Biochemist: What are we starting from?

Structural biologist: A 91-residue minibinder against a putative tRNA (cytidine(34)-2'-O)-methyltransferase from an unclassified Helicobacter, possibly just one domain of it. Every structure and change in binding here comes from computation, not measurement.

Biochemist: The target reads: MSLHIVLHSPQIPPNTGNIARLCIALDATLHLIKPLGFDISSSKVKRSGLDYWDILRLVVHENLESFLSLPLQTCLHKALSSKATKPYYKEEYSKAKNEGQDVYLHFGSEDRGFEEDFYKSYLSRELTTIPMHKNCRCLNLSNAVAVVAYDYYTKMLG

The starting binder reads: HEEQLEKFRQQQQALLDSEPKNLEEFKKMVLASRAVSDAMTAYIKMLAANGLITAEEQAALFKELMKYKPKMAPKIMAFFARYDAEQAKKQ

Backbone model:
């Protein structure tokens, strides 16, 4: 039973670096689905975590199809999309709490969100959103991950 | 199987009580905490798969493990904050 953070085509190195640190703290696995907007060996990605990147659980996928080929359909997949109306906090994570079900939280790229093939896949069955004021357009990717990941951990507590 | 579960709990508490003073000790603490969590998860699954615990007992054990993981997060984030502050002074 584990938490997985899946970044679809992340573009901004500091966001991915901050998320990697959060994954270390939460004992979560970080998944990056290429194409990336940066080289994963880049000093900009590793700057804040240069000394401890070696303890990160990191999986890099060559493309969305590679991710979809994995036998993960029985896991819980939730995707964060501004297009959804269901708030992220409506998920109770009951199977994770009671049966140790693995949980995959999916986040689109900073500039383009999710690719078209994502919306044709089983990953798009559970779209959810972080409620925003109507004039607020986007939350920084690392902040969005932190909000949803901590909601997960708060509910696993109780 | 209760003796093995108690060993996991003792390992968890020792890690929660530890105070890593440098990056090397910090990495060891993080890796050890992860190893304990992985081993406990595998053990709970083995007990359930072999019918040695009920579904209710499995749920209780997973909830116990998930209560441990968030307790480690503040320690890890506190270390990161101290480490960042120390690195900033070197500029």
């Amino acid at each position: 039973m584990s938490l997985h953070i899946v970044l679809h085509s992340p573009q901004i190195p500091p966001n991915t670096g901050n998320i990697a640190r959060l994954c270390i703290a939460l004992d979560a696995t970080l998944h990056l689905i290429k194409p990336l907007g940066f080289d994963i060996s880049s000093s900009k990605v590793k700057r804040s975590g240069l000394d401890y990147w070696d303890i990160l659980r990191l999986v890099v996928h060559e493309n969305l199809e590679s991710f979809l080929s994995l036998p993960l359909q029985t896991c819980l997949h939730k995707a964060l999309s501004s297009k959804a109306t269901k708030p992220y906090y409506k998920e109770e994570y009951s199977k994770a709490k009671n049966e140790g079900q693995d949980v995959y939280l999916h986040f689109g790229s900073e500039d383009r969100g999710f690719e078209e093939d994502f919306y044709k896949s089983y990953l798009s069955r559970e779209l959810t959103t972080i409620p925003m004021h109507k004039n607020c357009r986007c939350l920084n990717l690392s902040n969005a991950v932190a909000v949803v990941a901590y909601d997960y951990y708060t509910k696993m507590l109780g | 199987h209760e003796e093995q579960l108690e060993k996991f709990r003792q390992q968890q508490q020792a890690l929660l009580d530890s105070e890593p003073k440098n990056l090397e000790e910090f990495k060891k603490m993080v890796l050890a905490s992860r190893a304990v969590s992985d081993a406990m998860t595998a053990y709970i699954k083995m007990l359930a798969a072999n019918g040695l615990i009920t579904a209710e007992e499995q749920a209780a054990l997973f909830k116990e493990l998930m209560k441990y993981k968030p307790k480690m997060a503040p320690k890890i984030m506190a270390f990161f904050a101290r480490y960042d502050a120390e690195q900033a002074k070197k500029q």

How do they fit together?

Structural biologist: The binder's helix 2 lies along target D51, Y52, D54, I55 and R57, mixing nonpolar contacts with salt bridges. Helix 3 runs from target M1 and N98 to G100, past Y153 and L157, to A25, R21 and Y52.

Biochemist: Take binder Q58->F. This helix 3 glutamine only grazes target N98 and E99.

Structural biologist: It is predicted to be neutral. The ring rests on E99, while binder M66 and K67 lose contacts with target Y153 and L157. A charged surface residue probably offers a ring little burial.

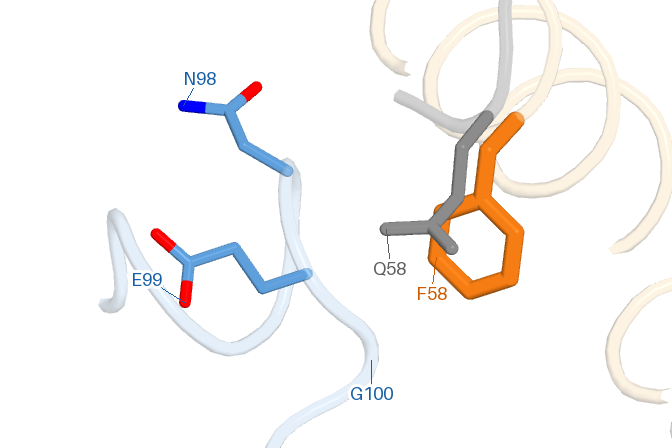
Q58->F near target N98, E99 and G100, with the old side chain gray, the new one orange and target residues blue. Dashes in these pictures mark polar contacts in a single prediction; the text goes by what most predictions agree on, which may be fewer bonds.

Biochemist: And F62->Y, one turn along, where the phenylalanine lies against target M1, E99 and G100?

Structural biologist: Binding is predicted to be unchanged. Tyrosine keeps M1 and G100 but lets go of E99, and its hydroxyl finds no partner on the target.

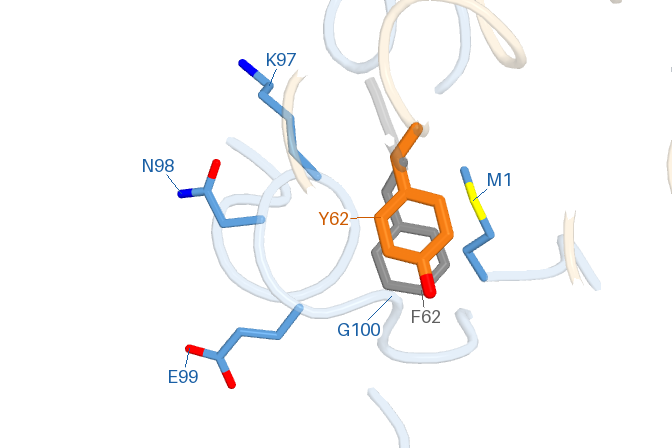
F62->Y with target M1 and K97 to G100.

Biochemist: What about A78->K? That helix 3 alanine makes no lasting contact with the target.

Structural biologist: The swap is predicted to be harmless. Lysine makes none either, so its charge presumably just meets solvent.

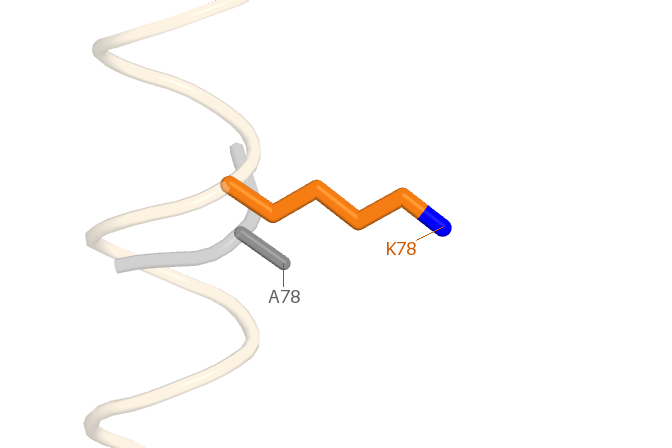
A78->K, with no target residue near enough to draw.

Biochemist: Now K27->R, R34->Q and D38->E together, on helix 2. K27 pairs with target D54, hydrogen-bonds to D51's backbone and touches Y52 and I55. R34 pairs with target D27 and bonds to I55's backbone, but sits against positive R57. D38 pairs with R57, close to negative D27.

Structural biologist: The variant is predicted to be neutral. R27 keeps D54 and I55 but loses D51 and Y52, and binder L23 and Y83 stop leaning on D51. Q34 gives up the salt bridge, E38 keeps its own, and both like-charge encounters vanish. Gains and losses may cancel. The starting design remains the incumbent, our best so far.

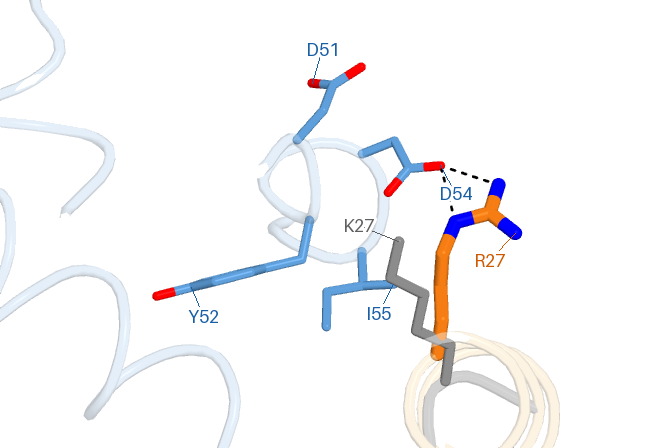
K27->R with target D51, Y52, D54 and I55.

Biochemist: What does T41->F do? The threonine, on helix 2, just brushes target M1.

Structural biologist: It is predicted to strengthen binding, and this variant becomes the incumbent. The ring settles against M1 and G100, although binder L23 loses touch with target Y52. A large nonpolar side chain probably covers methionine and exposed backbone that threonine can hardly reach.

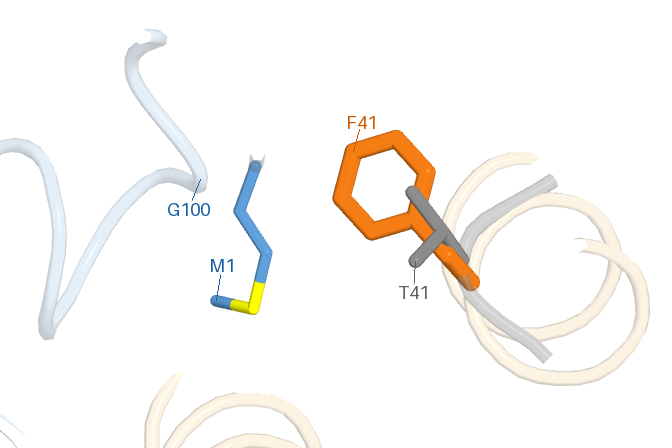
T41->F with target M1 and G100.

Biochemist: And R34->Q by itself? The arginine still pairs with target D27, bonds to I55's backbone and lies against R57.

Structural biologist: This is predicted to be beneficial, and it joins F41 in the incumbent. Glutamine keeps the I55 bond and the R57 contact, and adds a backbone hydrogen bond with R57. Removing a positive charge beside R57 plausibly outweighs the lost salt bridge. In the earlier combination, the other swaps or the absence of F41 may have masked that benefit.

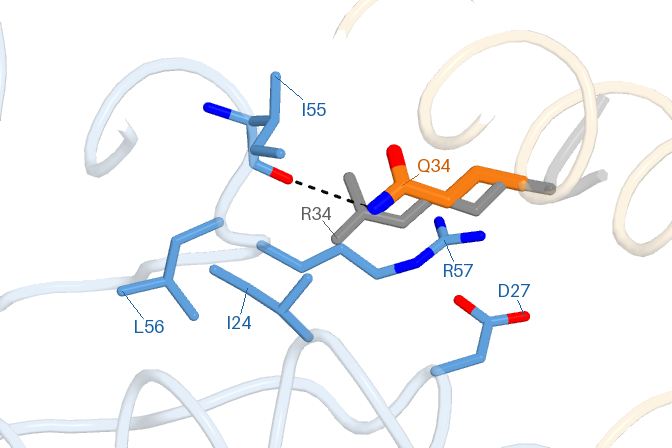
R34->Q with target I24, D27, I55, L56 and R57.

Biochemist: Consider F62->L, P70->A and F80->Y, all on helix 3. F62 now touches target M1 and N98 to G100, P70 meets Y153 and L157, and F80 sits among R21, I24 and Y52.

Structural biologist: Together they are predicted to be helpful, and all are carried forward. L62 keeps E99 and G100, and A70 keeps proline's partners. Y80 leaves I24 but hydrogen-bonds to R21's backbone. Binder M66 gains target L157, while binder Q58 and A73 lose contacts. Alanine may steady the helix, since proline lacks a backbone amide hydrogen, but this variant cannot assign credit.

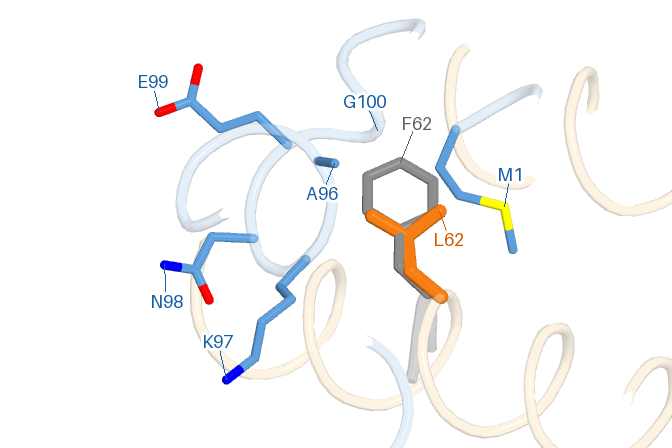
F62->L with target M1 and A96 to G100.

Biochemist: How about L23->I, K63->R and M77->K? On helix 2, L23 touches target D51 and Y52. On helix 3, K63 bonds to L157's backbone, and M77 covers L22 and A25.

Structural biologist: No net change in binding is predicted, so the incumbent stays. I23 keeps the same neighbors, R63 only skims M156 to G158, and K77 trades nonpolar contacts for a hydrogen bond to Y150. That bond may offset the losses, though the effects aren't separable.

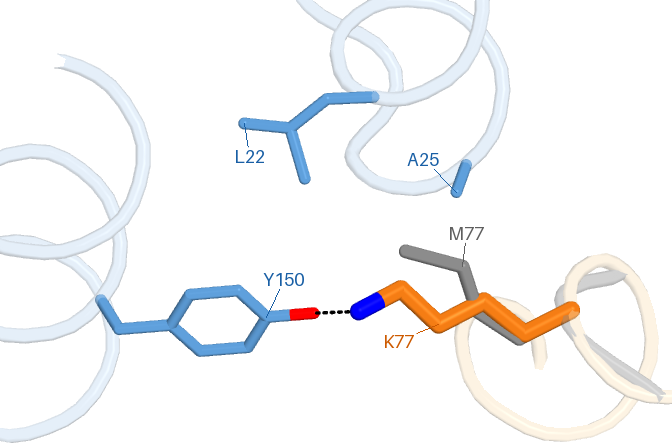
M77->K with target L22, A25 and Y150.

Biochemist: Suppose we go back with Y80->F. The tyrosine bonds to target R21's backbone and rests on R21 and Y52.

Structural biologist: The reversal is predicted to be neutral, and Y80 stays. Phenylalanine loses the bond but regains I24, with small contact shifts elsewhere. The hydroxyl looks dispensable, which suggests the earlier gain owes more to L62, A70 or both.

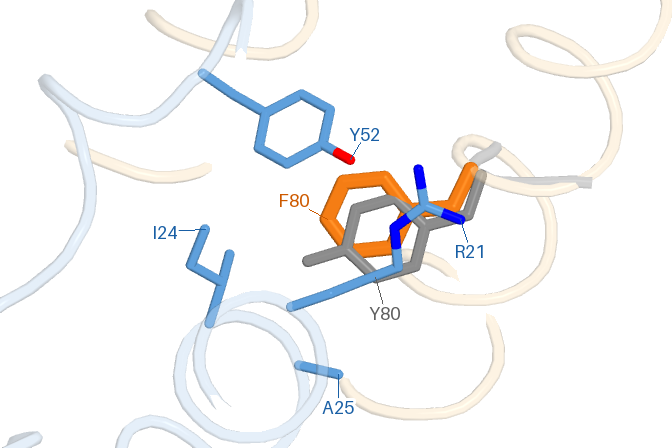
Y80->F with target R21, I24, A25 and Y52.

Biochemist: And Y80->Q, replacing that same ring against R21 and Y52 with an amide?

Structural biologist: That is predicted to be harmless too. Glutamine keeps both neighbors and the backbone bond. Binder M77 picks up target Y150, and binder D84 bonds to Y52. Reaching R21 and Y52 may matter more than being aromatic.

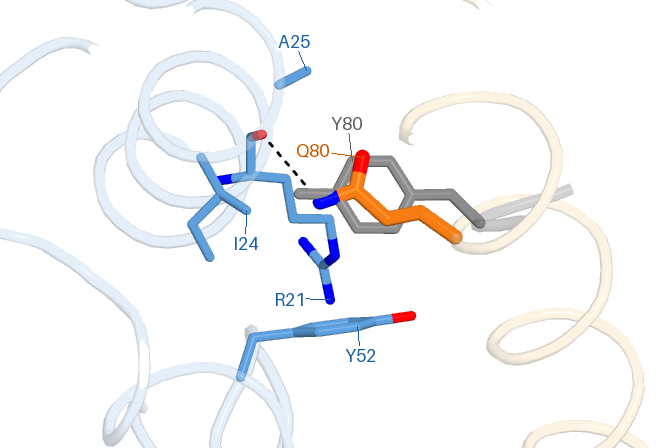
Y80->Q with target R21, I24, A25 and Y52.

Biochemist: K45->E reverses a charge on helix 2, where lysine has no persistent target contact.

Structural biologist: It is predicted to leave binding much as it is. Glutamate has no such contact either, and target E99 is apparently too distant for the charge to matter.

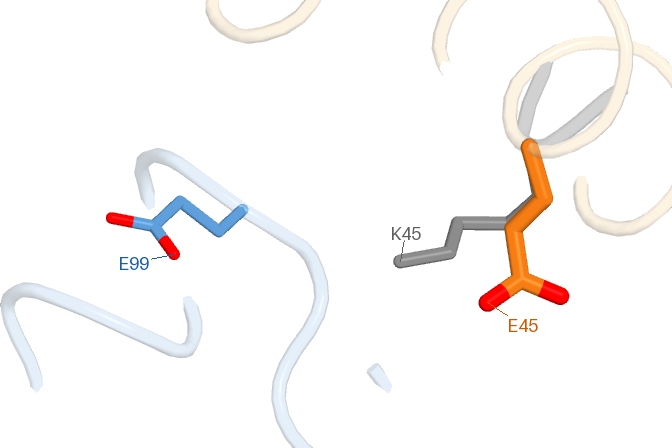
K45->E with target E99.

Biochemist: What of A73->W? This helix 3 alanine hardly reaches target A25 and L26.

Structural biologist: It is predicted to be neutral. Tryptophan lies against A25, L26 and Y150, a seemingly suitable nonpolar patch. The contacts don't explain why that brings no gain.

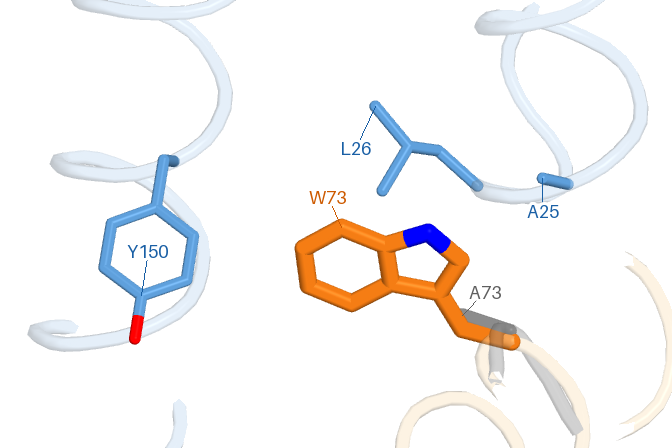
A73->W with target A25, L26 and Y150.

Biochemist: And F79->H, on helix 3, where the ring makes glancing contact with target Y52?

Structural biologist: The swap is predicted to be neither helpful nor harmful. Histidine leans on Y52 and hydrogen-bonds to it, but that bond may merely replace one with water.

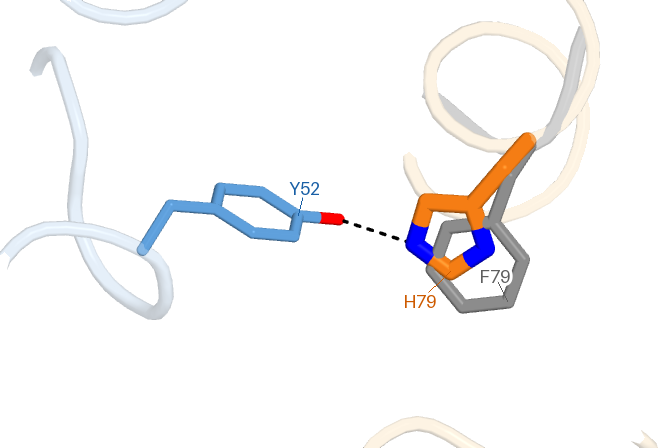
F79->H with target Y52.

Biochemist: How does A73->L fare, again replacing the alanine that skims target A25 and L26?

Structural biologist: It too is predicted to be neutral. Leucine reaches A25, L26, Y150 and Y153. As with tryptophan, a fuller interface here brings no computed advantage, so alanine stays.

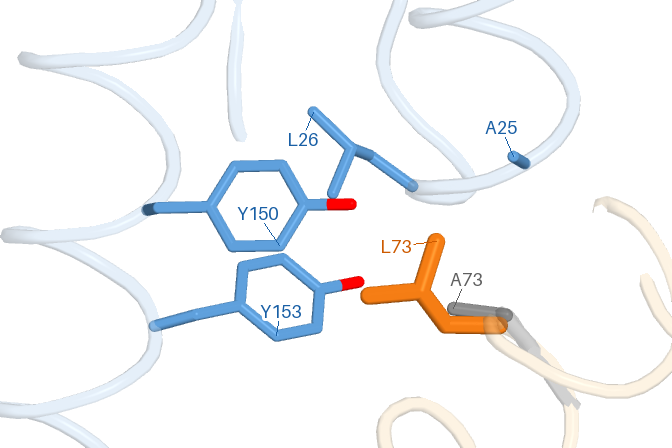
A73->L with target A25, L26, Y150 and Y153.

Biochemist: And I76->T? That helix 3 isoleucine sits against target I24 and A25.

Structural biologist: It is predicted to be harmless, and the incumbent stands. Threonine keeps A25, while binder V30 takes up contact with I24, perhaps compensating for the smaller side chain.

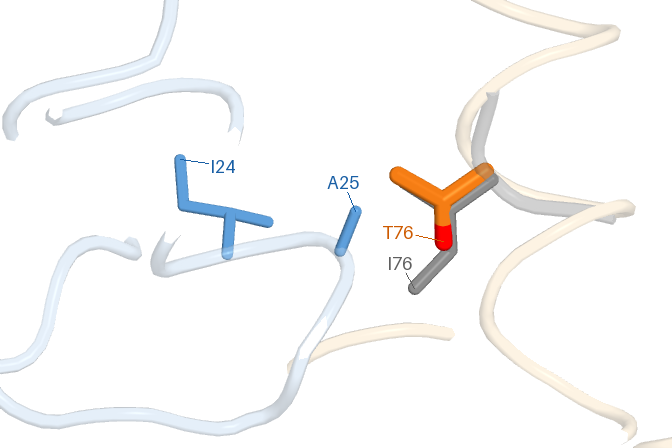
I76->T with target I24 and A25.

Biochemist: So which design comes out best?

Structural biologist: The one carrying R34->Q, T41->F, F62->L, P70->A and F80->Y. It is predicted to bind far better than the start, with a confidently modelled interface.

Its sequence is: HEEQLEKFRQQQQALLDSEPKNLEEFKKMVLASQAVSDAMFAYIKMLAANGLITAEEQAALLKELMKYKAKMAPKIMAFYARYDAEQAKKQ

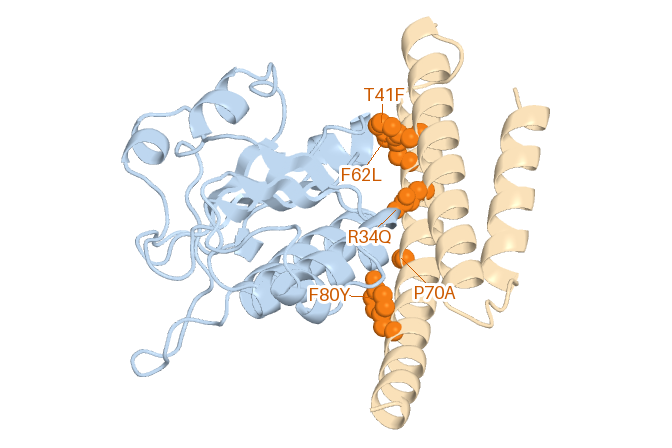
The final complex, with the target pale blue, the binder pale orange and side chains that differ from the start as orange spheres.

Biochemist: What does this target want from a binder?

Structural biologist: The predictions most clearly favor a large nonpolar side chain at binder position 41, over target M1 and G100, and an uncharged hydrogen-bonder at 34, beside I55 and R57. They also favor L62 and A70 as part of a set, near target E99 and G100 and near Y153 and L157, respectively. Position 80 accepts tyrosine, phenylalanine or glutamine against R21 and Y52.

The rest of the modelled interface relies on nonpolar contacts, notably binder V30 and L31 on target I55, M66 on M1, Y153, M156 and L157, and I76 and M77 on A25. Binder K27, D38, K69 and D84 form salt bridges with target D54, R57, D27 and R21, respectively. Most of these are never swapped alone, so their individual worth is uncertain.

The predictions argue against a positive charge at 34, next to R57, and perhaps against proline at 70. Extra bulk at 58 or 73, a hydrogen bond from 79, and charge changes at 45 or 78 bring no predicted gain, so don't assume that another contact makes a better design.